The surface covered by this nanobody was a largely hydrophobic stretch of Glutaredoxin-C6-like, a protein from malvids, where a helix lay beside strands and a loop with exposed backbone groups. All the structures and binding outcomes that follow were computed, and none was measured.

Here is the target sequence: MALSKAKQIVSSAPVVVFSKSYCGFCNRVKQLFTQLGAAYKAIELDEERDGYEIQSALAEWTGRRTVPNVFISSKHIGGSDS

And here is the starting nanobody: QVQLVESGGGLVQAGGSLRLSCAASGSVDKFWIMGWYRQAPGKQRDFLAVISSNGNPVYADSVKGRFTISRDNAKNTAYLQMNSLKVEDTAVYYCAAIGSGVDLGLYWGQGTQVTVSS

Computed backbone of the complex, before any changes:
Amino acid sequence: MALSKAKQIVSSAPVVVFSKSYCGFCNRVKQLFTQLGAAYKAIELDEERDGYEIQSALAEWTGRRTVPNVFISSKHIGGSDS
Amino acid sequence: QVQLVESGGGLVQAGGSLRLSCAASGSVDKFWIMGWYRQAPGKQRDFLAVISSNGNPVYADSVKGRFTISRDNAKNTAYLQMNSLKVEDTAVYYCAAIGSGVDLGLYWGQGTQVTVSS
């Protein structure tokens, strides 16, 4: 359920950022995408009812548990530090 | 410190092709994302394409099928191949990039003029 939800979210926009609302680095990355003017969707895992399960599914699927966790064209690219 | 320099612009007839290049200089480790935008006089800047460090591109619908973005990570260079050019493609074309790690930030080039004549 959580993995299929994560995959649905990733396919819903050209750029998807899995984030936490209190994360300074995540907020910086979101600001950069906003300034760039590329359409993106952010999912705040700390505000999602099933956010922990989604984050765990992302870790199994991609190898990255931390945020921000970024997808472009439904392909995982990691965070800005990679 | 980090500078993006566009090249390859110029005058071309409608139906023709151009290839733009955007080279990064200065002390930069790598770019997480590189992209191309354009701005015609009196208009807002338009998104055209971005490409991730993994080579995954995203295109605006208006140029899908006509424009191709690519990048060379070893040279920190992005390219925009523009085919089937139309007069409405006339604009200043800008390179953009998002750095990674210590270079995190949004960088813009100075722009290169592309003029498509009918």

Residues are numbered sequentially along each chain, without an antibody scheme. At the start, the binder's CDR1 placed W32 among target V29, F33, V70, I77, G79 and S80. CDR2 ran along the target's strands, while CDR3 lay against the helix carrying target F25, R28 and L32. We will compare each trial with the best design up to that point, the baseline.

## Trial 1: CDR1 and CDR3

The binder substitutions W32->V, I33->E and L106->F together brought a large predicted loss. The variant could not be placed reliably on the target, so we have only the old contacts to go on. Valine probably could not fill the tryptophan's broad site, and glutamate would have put a charge against target F33, but no single substitution can be blamed.

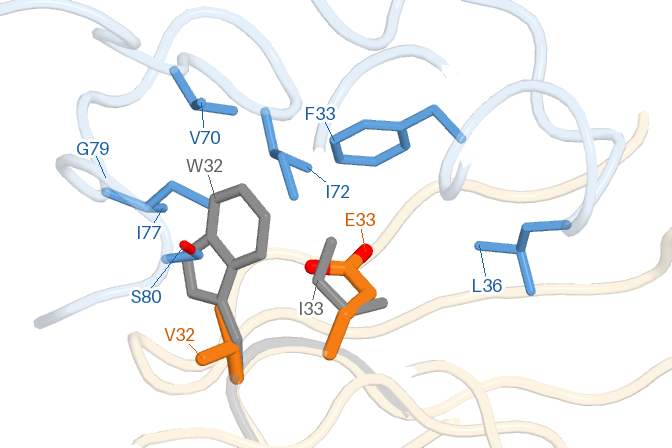
W32->V and I33->E are overlaid on the earlier pose near target F33, V70 and I77, with old side chains gray, new ones orange and target residues blue. These views use one predicted model apiece and draw its polar contacts as dashes; the discussion ignores those that don't recur across predictions.

## Trial 2: Along CDR3

The calculation strongly disfavored I98->T, S100->N and L106->E, and again gave no dependable complex. In the baseline, binder I98 rested on target L32, and binder L106 on target Q35 and L36. Polar replacements plausibly made poor partners for those leucines.

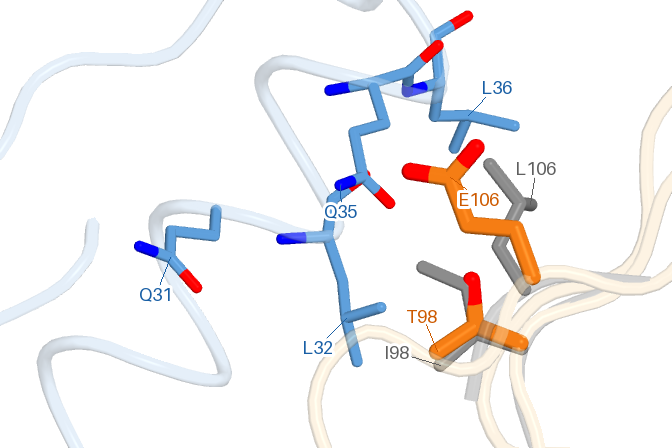
L106->E and I98->T are overlaid on the earlier pose beside target L32, Q35 and L36.

## Trial 3: An alanine and two arginines

With N56->A, S100->R and G105->R, predicted affinity increased, and this became the baseline. A56 kept the contact with target K75 and added the nonpolar I72. Where S100 had only grazed target S80, the longer R100 hydrogen-bonded to the backbone of target S82. R105 merely brushed target L32, and the binder's framework F47 met target A38. This trial alone could not divide the credit.

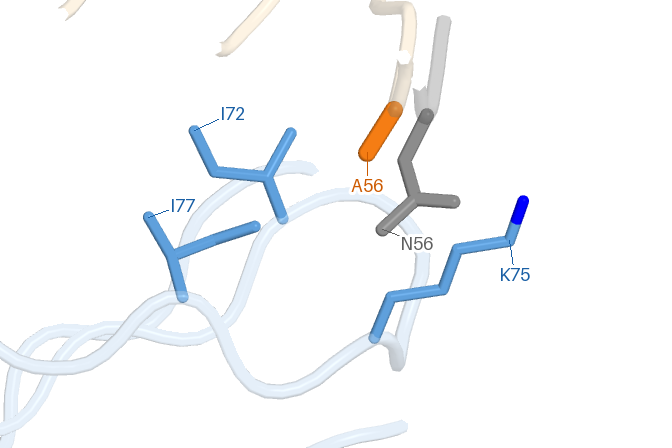
N56->A is shown with target I72, K75 and I77.

## Trial 4: Leucine at 52

S52->L, in CDR2, ranked worse and was dropped. Serine had touched target I77, and leucine reached I72 as well. However, binder W32 lost its contacts with target V29 and G79, including a hydrogen bond to the G79 backbone. The added bulk may have nudged the tryptophan out of position.

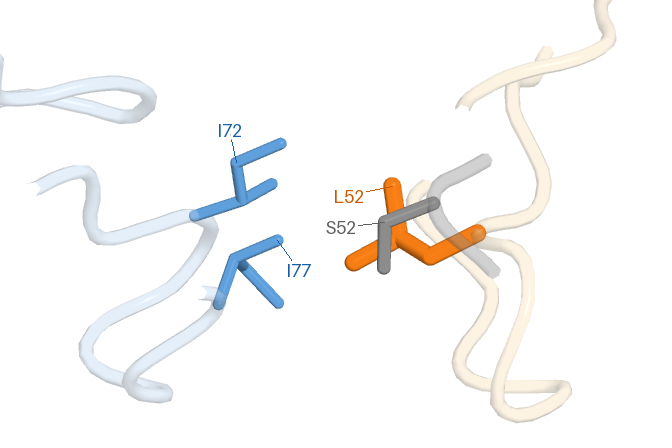
S52->L appears beside target I72 and I77.

## Trial 5: Positions 52 and 57

S52->A with P57->G gave a predicted gain, and both were carried forward. The contacts did not explain it: A52 still lay against target I77, and the backbone at 57 still hydrogen-bonded to target S73. Perhaps a methyl group suited isoleucine better than a hydroxyl did, or glycine let CDR2 relax.

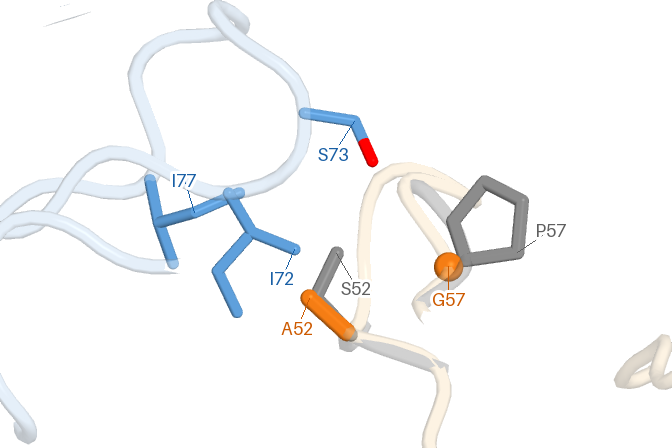
S52->A and P57->G are shown with target I72, S73 and I77.

## Trial 6: Alanine at 102

V102->A left predicted affinity about the same, so the baseline stood. Neither side chain at this CDR3 position held a lasting contact with the target, which fits the result. Binder L104 picked up target F25 without evident benefit.

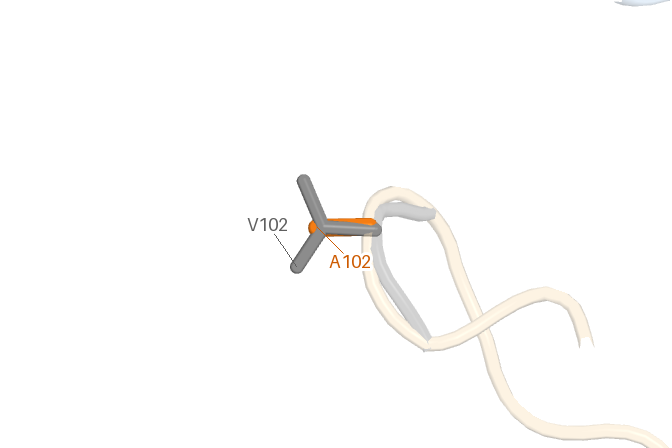
V102->A is shown with no target residue near enough to draw.

## Trial 7: Tyrosine at 53

The calculation was essentially indifferent to S53->Y, and it was not kept. Serine had skimmed target S82, whereas tyrosine hydrogen-bonded to the backbone of target I77, and CDR3 added contacts with target F25 and S80. A new hydrogen bond often just replaces one to water, which may have happened here.

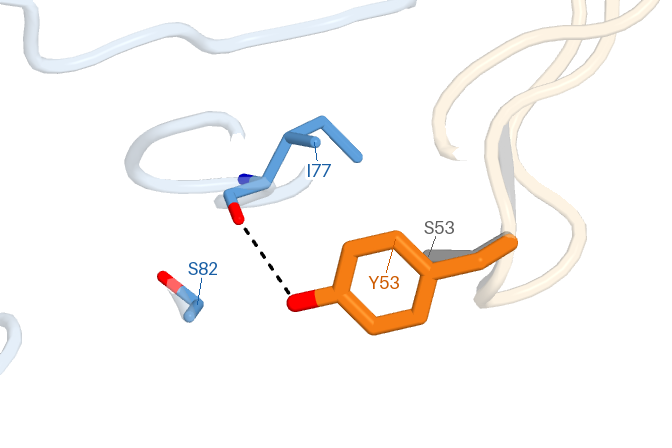
S53->Y appears with target I77 and S82.

## Trial 8: Across the three loops

Combining I33->G, S53->A, G57->N and G101->N gave what was expected to be a much weaker binder, and the set was discarded. N101 kept its backbone bond to target S80 and added contact with D81, while N57 kept the bond to target S73. But G33 lost isoleucine's contact with target F33, and A53 touched nothing consistently. Binder A52 also left target I77, and binder L104 lost target L32 and its bond to R28. Lost nonpolar packing was a likely contributor.

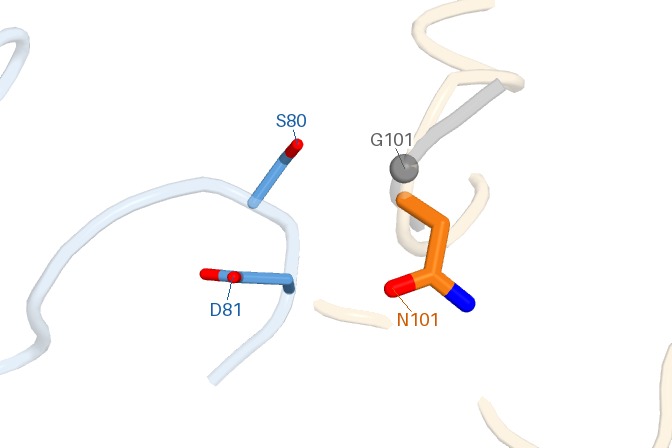
G101->N is shown beside target S80 and D81.

## Trial 9: Glycine at 56

Predicted affinity decreased with A56->G, so alanine stayed. Its methyl group had rested against target I72 and K75, which glycine scarcely reached. Even this small piece of nonpolar contact seemed to matter, although a second consecutive glycine may also have loosened the loop.

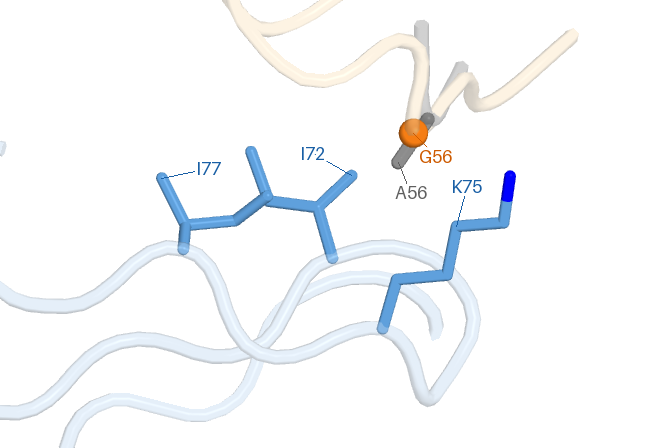
A56->G appears with target I72, K75 and I77.

## Trial 10: Glycine at 105

The reversion R105->G was disfavored by the calculation, and arginine remained. Both residues only brushed target R28 and L32, so direct contacts offered no explanation. Elsewhere, some contacts appeared while binder L104 lost target S80. The effect may have come through the shape or flexibility of CDR3.

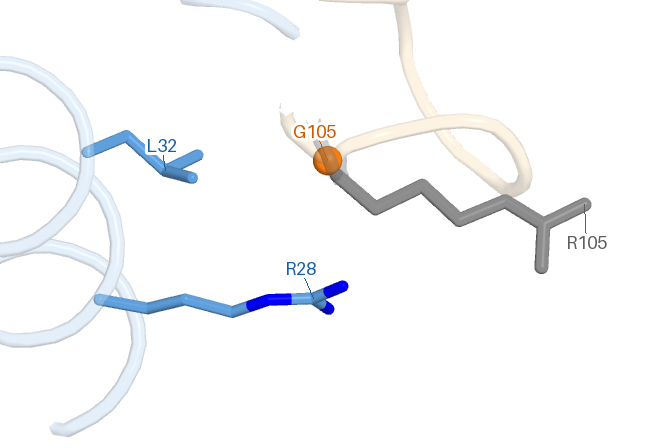
R105->G is shown near target R28 and L32.

## Trial 11: Valine at 52

A52->V ranked far worse and was set aside. Like leucine, valine reached target I72 as well as I77, and again its neighbors paid. Binder W32 lost target V70 and its bond to G79, though it gained F33, and binder N54 lost its bond to the backbone of target H76. The site appeared tight, and valine, which branches next to the backbone, may have crowded it more than leucine did.

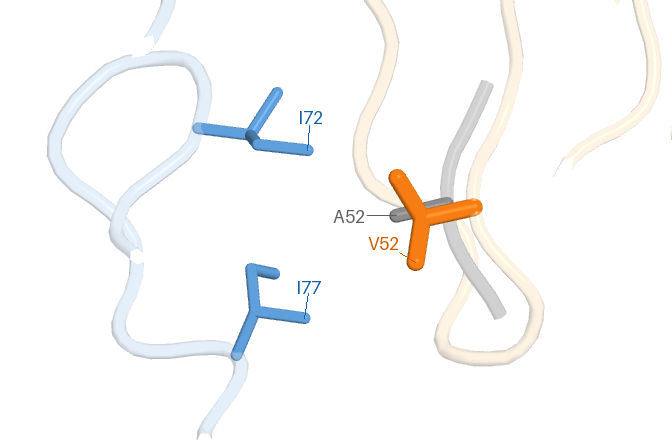
A52->V appears beside target I72 and I77.

## Trial 12: Positions 32, 56 and 104

Predicted affinity decreased sharply with W32->N, A56->T and L104->M, and the baseline was unchanged. No trustworthy binding arrangement emerged. The replaced residues had all made packing contacts, with L104 lying on target R28, L32 and S80. Losing the large indole ring is a natural suspect, as in trial 1, but W32 was never changed alone.

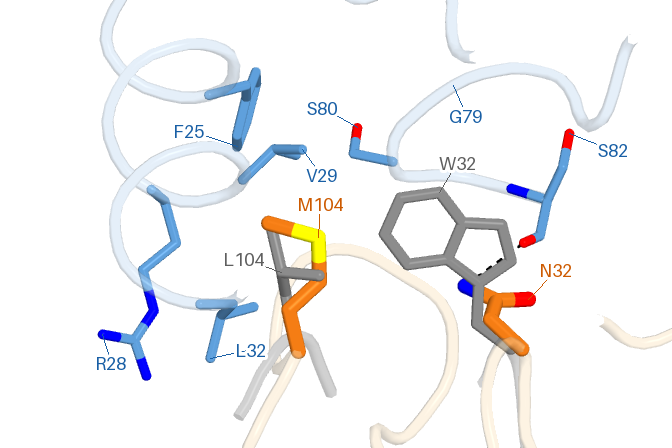
L104->M and W32->N are shown with target residues including R28, V29, L32, G79 and S80.

## Trial 13: Positions 30, 31 and 102

K30->G, F31->W and V102->A were favored by the calculation and entered the baseline. Positions 30 and 31 had no stable target contact before or after, and A102 only grazed target F25 and S80. Binder L104 shifted from target S80 toward F25 and V29, and binder G101 added a hydrogen bond to target S80. Since V102->A alone had been neutral, an indirect effect of the CDR1 pair was plausible, but the contacts left the cause open.

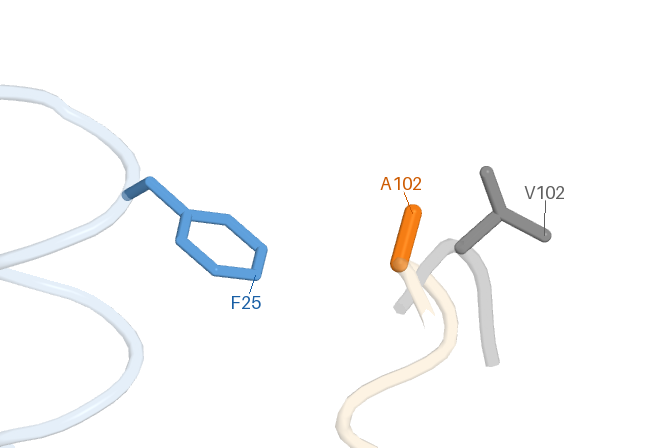
V102->A appears near target F25.

## Trial 14: Proline at 104

L104->P ranked better and was retained. Leucine had contacted target F25, R28, V29 and L32, while proline sat against F25, L32 and S80. Binder W32 regained target V29, and binder V50 replaced L106 in touching target L36. Proline restricts the backbone while remaining nonpolar, so it may have held CDR3 in a shape that suited the helix.

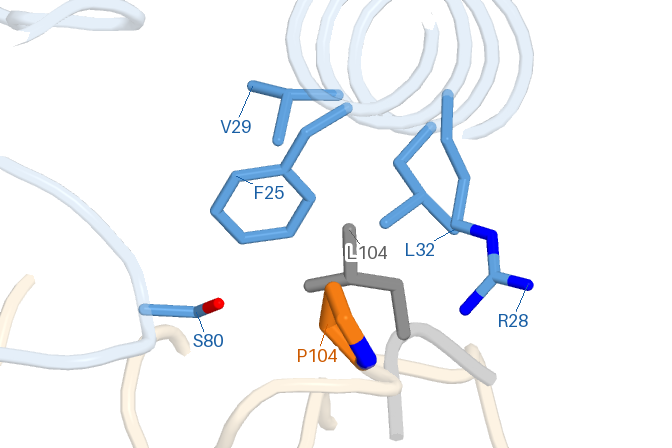
L104->P is shown among target F25, R28, V29, L32 and S80.

## Trial 15: Asparagine at 56

Restoring the starting residue with A56->N caused a large predicted loss, so alanine was kept. Asparagine still touched target K75 but gave up I72, and its polar amide probably fitted poorly beside that isoleucine. This suggested that alanine had contributed to the predicted gain in trial 3.

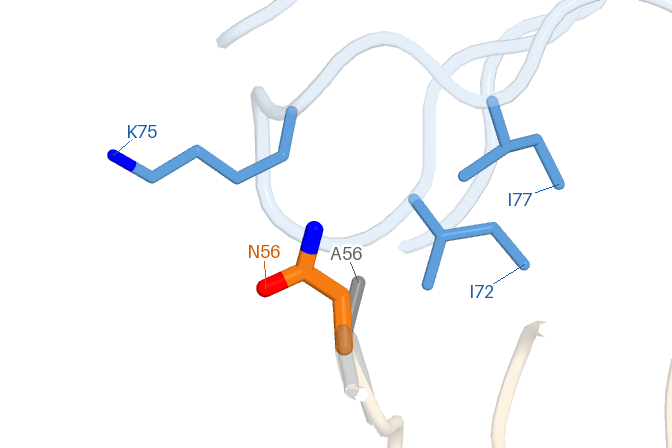
A56->N appears with target I72, K75 and I77.

## Trial 16: CDR2 and CDR3

The variant with A56->P, G57->L, A102->L and L106->Y was expected to be a stronger binder and became the baseline. P56 added target I77 to alanine's contacts with I72 and K75, while L57 preserved the backbone bond to target S73. Where A102 had hardly reached target F25, L102 pressed against it and D81, and its backbone hydrogen-bonded to target R28. Y106 kept target Q35 and added L32. Broader nonpolar coverage probably helped, though no substitution was isolated.

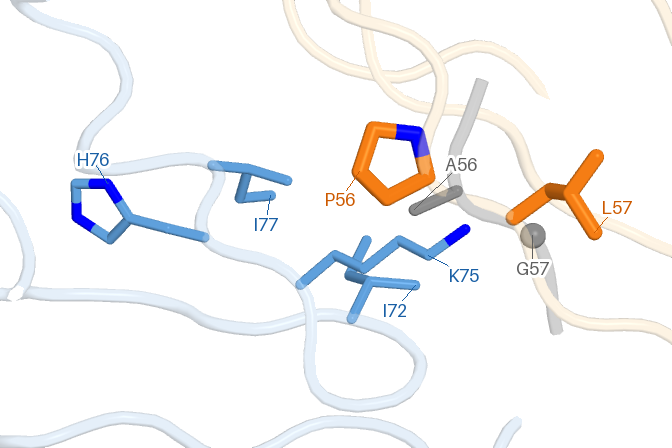
A56->P and G57->L are shown with target I72, K75, H76 and I77.

## What this target wanted

The design from trial 16 was the best overall, ranking far better than the start in the predictions.

Its sequence was: QVQLVESGGGLVQAGGSLRLSCAASGSVDGWWIMGWYRQAPGKQRDFLAVIASNGPLVYADSVKGRFTISRDNAKNTAYLQMNSLKVEDTAVYYCAAIGRGLDPRYYWGQGTQVTVSS

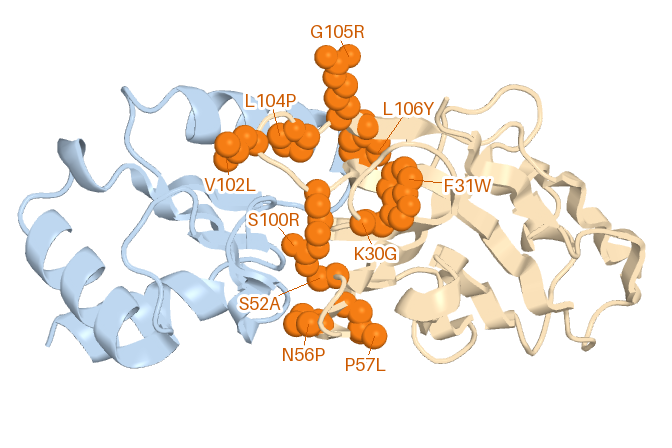
The whole final complex is shown with the target pale blue, the binder pale orange and side chains that differ from the start as orange spheres.

The predictions favored a hydrophobic center bordered by hydrogen bonds to the target's backbone. Every retained design had a large aromatic, W32, among target V70, I77 and their neighbors, supported by the aliphatic binder residues I33 and I98. Around these, binder Y37, N54, R100 and G101 bonded to the backbones of target L36, H76, S82 and S80, respectively.

Against the strands, the calculation preferred a small residue at binder position 52 and a compact nonpolar one at 56, either alanine or, alongside other changes, proline. Against the helix, it favored proline at binder position 104 and arginine over glycine at 105. Binder L102 and Y106 extended the packing there, and binder D103 formed a salt bridge with target R28.

The predictions argued against valine or leucine at binder position 52, and glycine or asparagine at 56. Less directly, because the substitutions came in groups, they also argued against shrinking W32 or I33, or putting polar side chains in place of those that packed on target L32, F33 and L36.